Interviewer: The target is a C-type lectin domain-containing protein from Boreoeutheria: MTGCRRKGNAIAFFKTFNSWTDSQKCCLRMKSQLLMIQDKAELDFIQNSIQDGIYFWIGLNITYPQKTWTWLDGTPLNPQLCEVKSKDEDNACAVITKKGVFSETCQTHSYHICQKMISSDDDL

The starting nanobody, numbered sequentially along its chain, is: QVQLVESGGGLVQAGGTLKLSCAASGSNFTILNRAWYRQAPGKQRELVASIIIGDTIIYADSVKGRFTISKDNAENTLYLRMNSLKPEDTAVYYCKAIVDLEDGPASYWGQGTQVTVSS

Folding the sequences together gives this model.
Amino acid sequence: MTGCRRKGNAIAFFKTFNSWTDSQKCCLRMKSQLLMIQDKAELDFIQNSIQDGIYFWIGLNITYPQKTWTWLDGTPLNPQLCEVKSKDEDNACAVITKKGVFSETCQTHSYHICQKMISSDDDL
Amino acid sequence: QVQLVESGGGLVQAGGTLKLSCAASGSNFTILNRAWYRQAPGKQRELVASIIIGDTIIYADSVKGRFTISKDNAENTLYLRMNSLKPEDTAVYYCKAIVDLEDGPASYWGQGTQVTVSS
């Protein structure tokens, strides 16, 4: 696990190899969520932290019925931030790599990135 | 652009052995990740074993010690040797690859090969 801090959020990279859903459960157990990227500076920071050829689940998936890429907080992906490159209709979850954000089937196993709000003073 | 073809499935008695193969073909790609997944009737597709960049090997807990994943880079072929097979191993086994193309990584699935383990 490798962690860093940014504007009151802790970001941690996990090399446990899980599906998208199980990766979100791992984040939730630590009072965190799969990463949601808010702006270009954060996107660049994350991509610069990733080794080439390695990919991580982030908190972005397709929501229905609109079939739109949506962050876990319900915010749709801003196309000015990035595009999700897709090769297959079954790819409903997103990974981040050094080269961009790509779609992948949600059952595929991958590493993941969690984020946590630091303002909580709970014992966890 | 990349095709994956599985072979080696079949019917085997419990306790038996099978070796699955997955041949990758296509032009101008570098393989980043190769994996075996399986899907039993009425269940979701699940990871069996994976080789990721840096040659890290990951096994599902249910197959550790019984299955061995390996590769032959000269033939672009991925293998799964399955020993001590159990009826619960019955499934369609799928090969998956993530490759590095000019326009970024892409993932591909094979068509699957059926493995049936009789008790």
């Amino acid at each position: 696990m490798t962690g860093c801090r940014r504007k009151g959020n802790a970001i941690a990279f996990f090399k446990t190899f899980n599906s998208w859903t199980d990766s979100q459960k791992c984040c939730l157990r630590m009072k965190s969520q799969l990463l949601m990227i808010q702006d270009k500076a954060e996107l660049d920071f994350i991509q610069n932290s990733i080794q080439d050829g390695i990919y991580f689940w982030i908190g972005l998936n397709i929501t229905y019925p609109q079939k739109t890429w949506t962050w876990l907080d319900g915010t749709p992906l801003n196309p000015q931030l990035c595009e999700v490159k897709s090769k297959d209709e079954d790819n409903a979850c997103a990974v981040i790599t050094k080269k961009g954000v790509f779609s992948e089937t949600c059952q595929t196993h991958s590493y993941h990135i969690c984020q946590k709000m630091i303002s909580s003073d709970d014992d966890l | 652009q990349v095709q994956l073809v599985e072979s080696g499935g079949g019917l085997v008695q419990a306790g038996g052995t099978l070796k699955l193969s997955c041949a990758a073909s296509g032009s101008n790609f570098t393989i980043l990740n190769r994996a075996w997944y399986r899907q039993a009737p009425g269940k979701q597709r699940e990871l069996v074993a994976s080789i990721i960049i840096g040659d890290t090997i990951i096994y599902a807990d249910s197959v550790k010690g019984r299955f061995t994943i390996s590769k032959d880079n000269a033939e672009n072929t991925l293998y799964l040797r399955m020993n001590s097979l159990k009826p619960e191993d019955t499934a369609v086994y799928y090969c998956k690859a993530i490759v590095d193309l000019e326009d970024g990584p892409a993932s591909y699935w094979g068509q699957g090969t059926q493995v049936t383990v009789s008790s």

Designer: Every structure and binding effect here is a computed estimate, not a measurement.

Interviewer: Do N33L and K96R give the nanobody better affinity?

Designer: No, far poorer predicted affinity. In CDR1, N33 hydrogen-bonds to the target's Y55, which leucine's side chain cannot do. In CDR3, K96 forms a salt bridge with the target's E104 and a hydrogen bond to T108. Arginine keeps the charge but is bulkier. The variant has no reliable placement, and either substitution could be responsible.

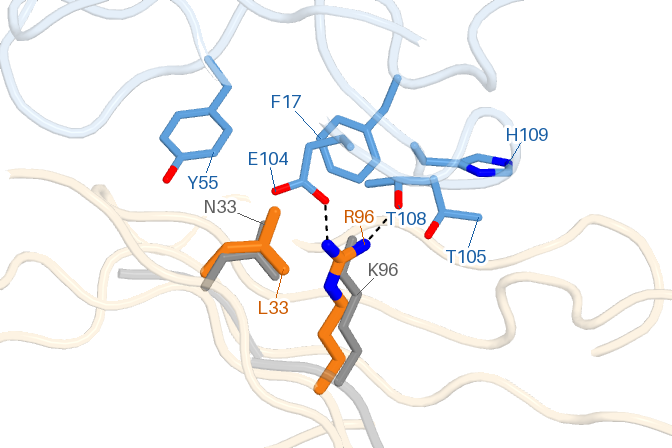
K96R and N33L near the target's Y55, E104 and T108, with old side chains gray, new ones orange and target residues blue. Here and below, any dashes link polar atoms that lie close in one sampled model; the text follows the consensus of the predictions, so the two can differ.

Interviewer: Could S50I, K96Y and P105I weaken the interaction?

Designer: Yes, they likely weaken it greatly, and the modelled binding position becomes uncertain. S50 in CDR2 only grazes the target's F17, while P105 in CDR3 rests on T97 and F102. Losing K96's positive charge beside the target's E104 is a plausible cause.

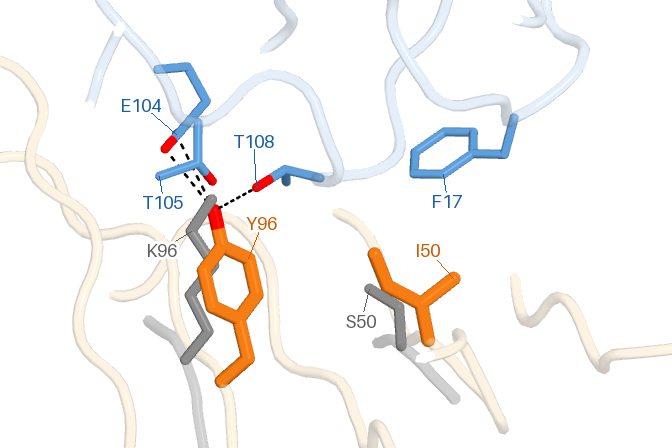
K96Y and S50I with the target's F17, E104, T105 and T108.

Interviewer: Do I58V and G104D raise, lower or preserve binding?

Designer: They lower predicted binding sharply, leaving no dependable pose. Valine shortens a CDR2 side chain lying against the target's F17. Aspartate adds charge and restricts the CDR3 backbone where glycine skims the target's F102.

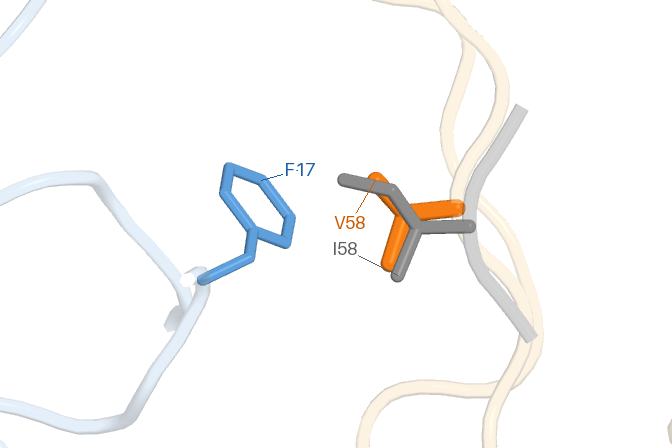
I58V beside the target's F17.

Interviewer: Do I98V and D103F, both in CDR3, make the binder less effective?

Designer: Yes, less effective in the prediction. Valine still leans on the target's Y55, but phenylalanine gives up D103's salt bridge to the target's K87 and merely brushes K85. That lost charge pair may explain the decline.

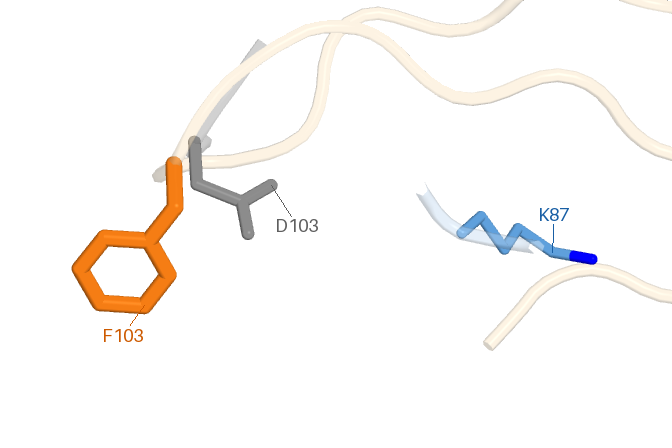
D103F with the target's K87.

Interviewer: Is the step with I58A, D100N and P105M an upgrade?

Designer: Yes, a large predicted upgrade, and it becomes the best design so far. M105 keeps proline's contacts with the target's T97 and F102 and also reaches Y55, V95 and E104, suggesting that a long, flexible side chain suits this largely hydrophobic patch. In CDR3, N100 trades a salt bridge with the target's K99 for a hydrogen bond to D52. A58 sits against the target's H109 instead of F17. Framework contacts rearrange too, so no substitution gets sole credit.

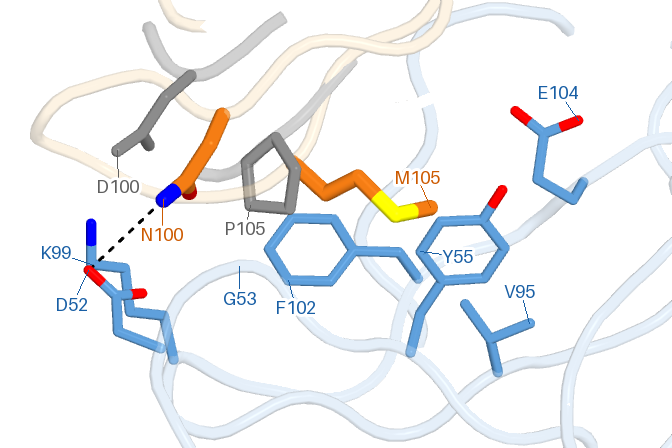
P105M and D100N among the target's D52, Y55, V95, K99 and F102.

Interviewer: Is a variant with N33D, N100E and G104D worse than that design?

Designer: Yes, far worse by prediction, and the pose shifts. D33 still hydrogen-bonds to the target's Y55, and D104 makes only glancing contacts. E100 pairs with the target's K99 but brings negative charge close to D52, so repulsion may contribute.

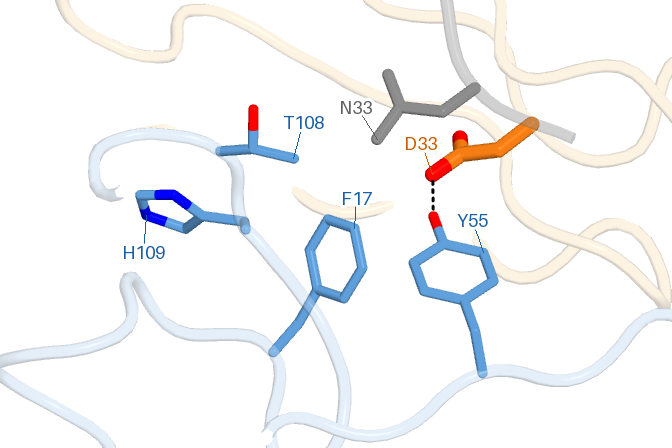
N33D with the target's F17, Y55, T108 and H109.

Interviewer: Do I52S, E102P and M105P improve affinity?

Designer: No, predicted affinity is poorer. S52 in CDR2 still touches the target's F17, and P102 in CDR3 takes over L101's backbone hydrogen bond to the target's K99. Restoring proline at 105 gives up the target's Y55, V95 and E104, which fits methionine's reach being useful.

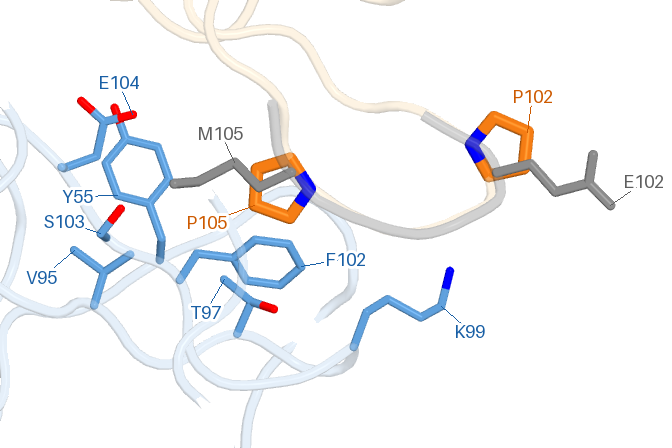
M105P and E102P near the target's Y55, V95, K99, F102 and E104.

Interviewer: Could N100D and L101F weaken the interaction?

Designer: Yes, they are expected to weaken it considerably. F101 keeps the backbone hydrogen bond to the target's K99. D100 regains its salt bridge with K99 but loses the bond to the target's D52. A neutral amide may fit better between those opposite charges, though phenylalanine's bulk could also matter.

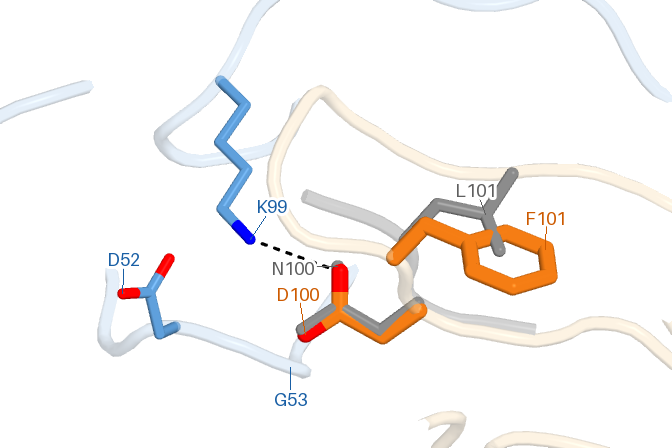
N100D and L101F beside the target's D52, G53 and K99.

Interviewer: What do I98N, M105N and A106Q do to binding?

Designer: They lower predicted binding steeply, with no trustworthy pose. In CDR3, A106 has no lasting contact, but I98 and M105 both lie against the target's Y55 and E104. Small polar amides probably cannot replace that nonpolar packing.

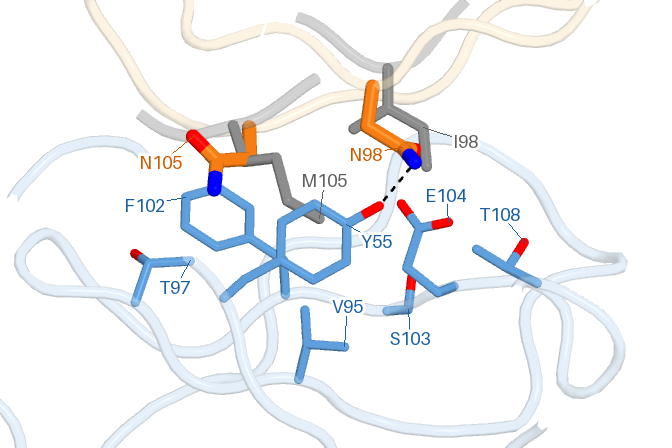
M105N and I98N with the target's Y55, V95, F102 and E104.

Interviewer: Do S50D and T56N, both in CDR2, make the binder less effective?

Designer: No, more effective in the prediction, giving a new best design so far. Serine had no consistent partner, whereas D50 hydrogen-bonds to both the side chain and backbone of the target's H109. Framework Y37 also gains a bond to the target's T108, although I98 leaves Y55. N56, like threonine, only grazes the target's F17, so aspartate seems the likelier contributor.

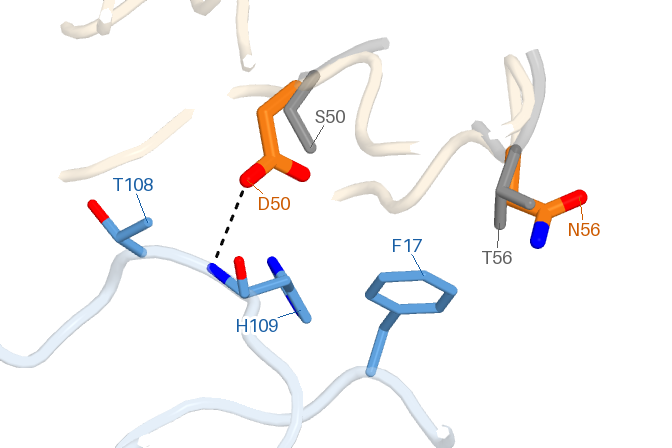
S50D and T56N near the target's F17, T108 and H109.

Interviewer: Is the step with D50S, I53V and N100L an upgrade?

Designer: No, a large predicted downgrade. S50 loses the bonds to the target's H109. L100 touches the target's G53 but cannot make asparagine's hydrogen bonds to D52 and K99. Position 53 in CDR2 has no regular contact either way, so the lost polar bonds are the likely cause.

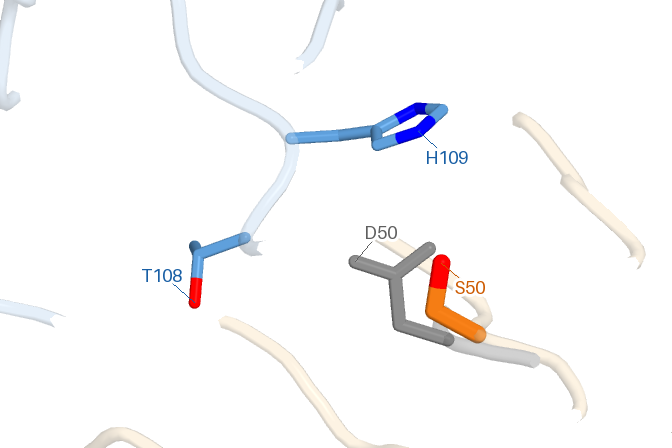
D50S with the target's T108 and H109.

Interviewer: Is the D50I and S107N variant worse at binding?

Designer: Yes, predicted to be much worse, with its placement unresolved. Isoleucine cannot reproduce aspartate's bonds to the target's H109. In CDR3, S107 hydrogen-bonds to the target's E104, and the larger asparagine may not fit there.

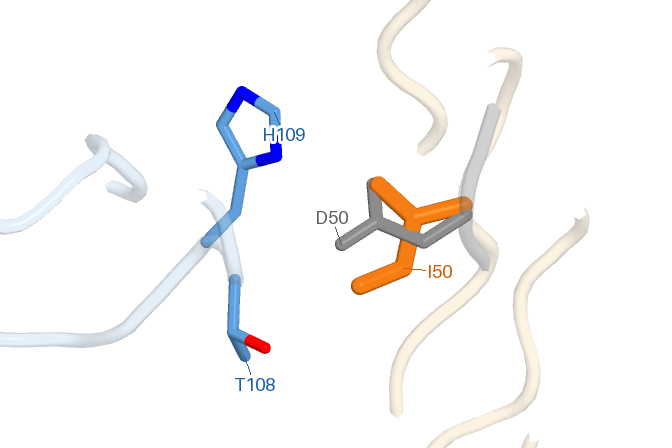
D50I laid onto the earlier design's pose, beside the target's T108 and H109.

Interviewer: Do K96Q and E102W give better affinity?

Designer: No, far poorer predicted affinity and no convincing pose. Glutamine removes the charge that pairs with the target's E104. E102 bonds to the target's K99 through its backbone, which tryptophan could in principle preserve, though its bulk might interfere.

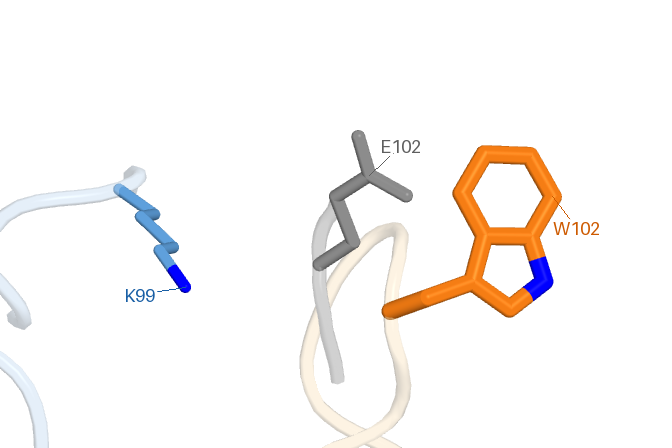
E102W laid onto the earlier design's pose, beside the target's K99.

Interviewer: Could I53L and A58Y weaken the interaction?

Designer: Unlikely; it should stay similar, and the best design so far stands. L53 picks up contacts with the target's F17 and Y111, while Y58 rests on H109 as alanine did. The contacts don't explain why the extra packing brings no gain.

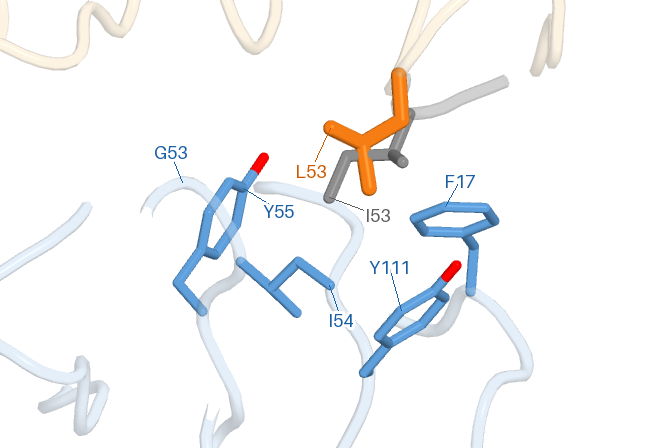
I53L near the target's F17, Y55 and Y111.

Interviewer: Do D50E and G104A raise, lower or preserve binding?

Designer: They roughly preserve predicted binding and are not carried forward. E50 keeps the bonds to the target's H109 and adds one to T108, while A104 settles against F102. However, the binder's Y37 and K96 lose their own bonds to T108, so gains and losses may cancel.

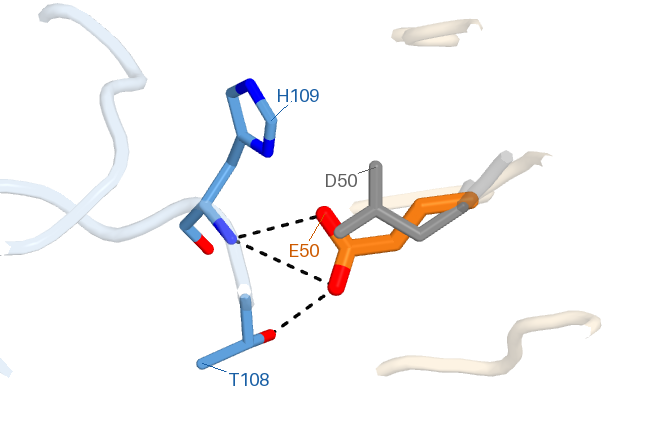
D50E with the target's T108 and H109.

Interviewer: Do N33D and I98A make the binder less effective?

Designer: Yes, much less effective by prediction, and no pose is credible. N33 now only skirts the target's Y55, T108 and H109, and aspartate adds charge there. Alanine removes most of the side chain lying against the target's E104. Either could be at fault.

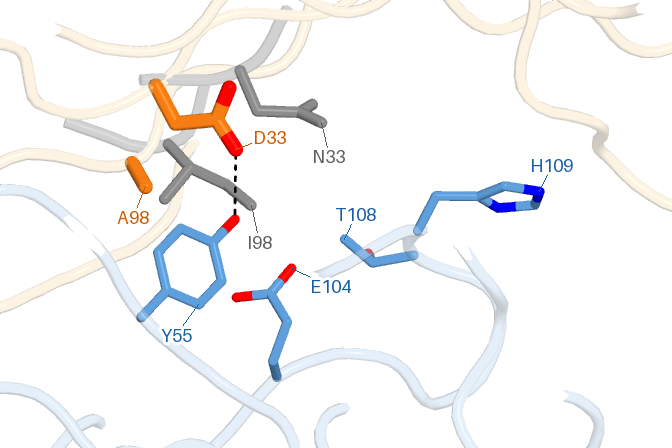
N33D and I98A with the target's Y55, E104, T108 and H109.

Interviewer: Is the step with I52N and G54D an upgrade?

Designer: Yes, a predicted upgrade, and both are kept. N52 stays against the target's F17 and adds a hydrogen bond to Y111. D54, at a CDR2 position that had no stable contact, bonds to Y111 too. Polar partners plausibly suit that tyrosine's hydroxyl. M105 also gains a backbone bond to the target's S86, while the binder's K96 and W109 lose bonds to T108 and D88, respectively.

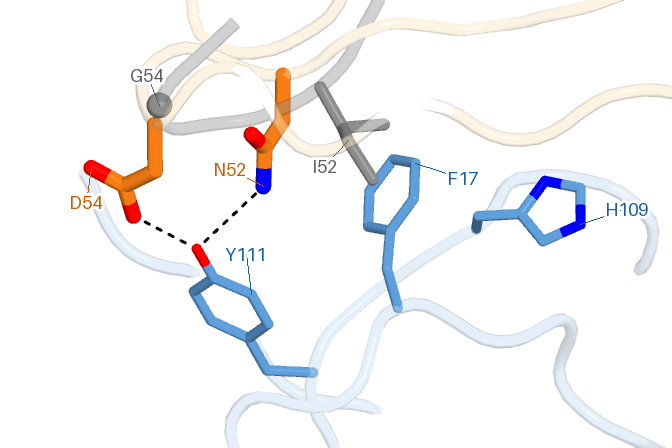
I52N and G54D near the target's F17, H109 and Y111.

Interviewer: Which design is best overall?

Designer: That last one, with a confidently modelled interface and far better predicted binding than the start. It carries S50D, I52N, G54D, T56N, I58A, D100N and P105M: QVQLVESGGGLVQAGGTLKLSCAASGSNFTILNRAWYRQAPGKQRELVADINIDDNIAYADSVKGRFTISKDNAENTLYLRMNSLKPEDTAVYYCKAIVNLEDGMASYWGQGTQVTVSS

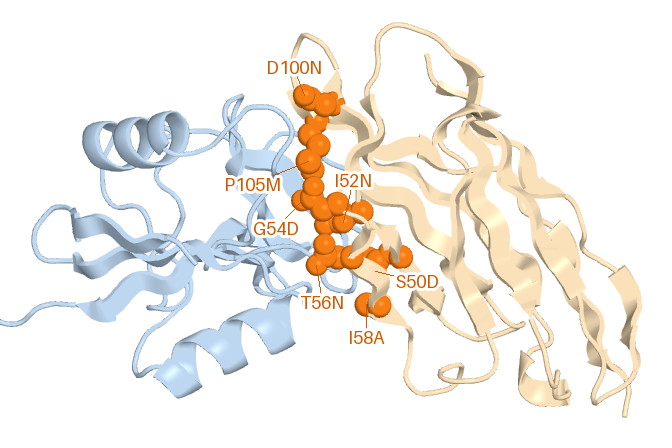
The final complex, with the target pale blue, the binder pale orange and side chains that differ from the start as orange spheres.

Interviewer: What does this target want from a binder?

Designer: Since substitutions came in groups, individual preferences are inferred. In CDR2, the predictions favor an acidic residue at 50 for the target's H109 and hydrogen-bonding side chains at 52 and 54 for Y111, with packing around F17.

In CDR3, they favor lysine at 96, isoleucine at 98 and serine at 107 around the target's E104, neutral asparagine at 100 between D52 and K99, and methionine at 105 across Y55, V95 and F102. The binder's L32 and N33 also hold the target's Y55, and Y37 bonds to T105 and T108.

They argue against replacing K96 or N33, shrinking 98 or 105, putting an acid at 100 or 104, and making 50 or 100 hydrophobic.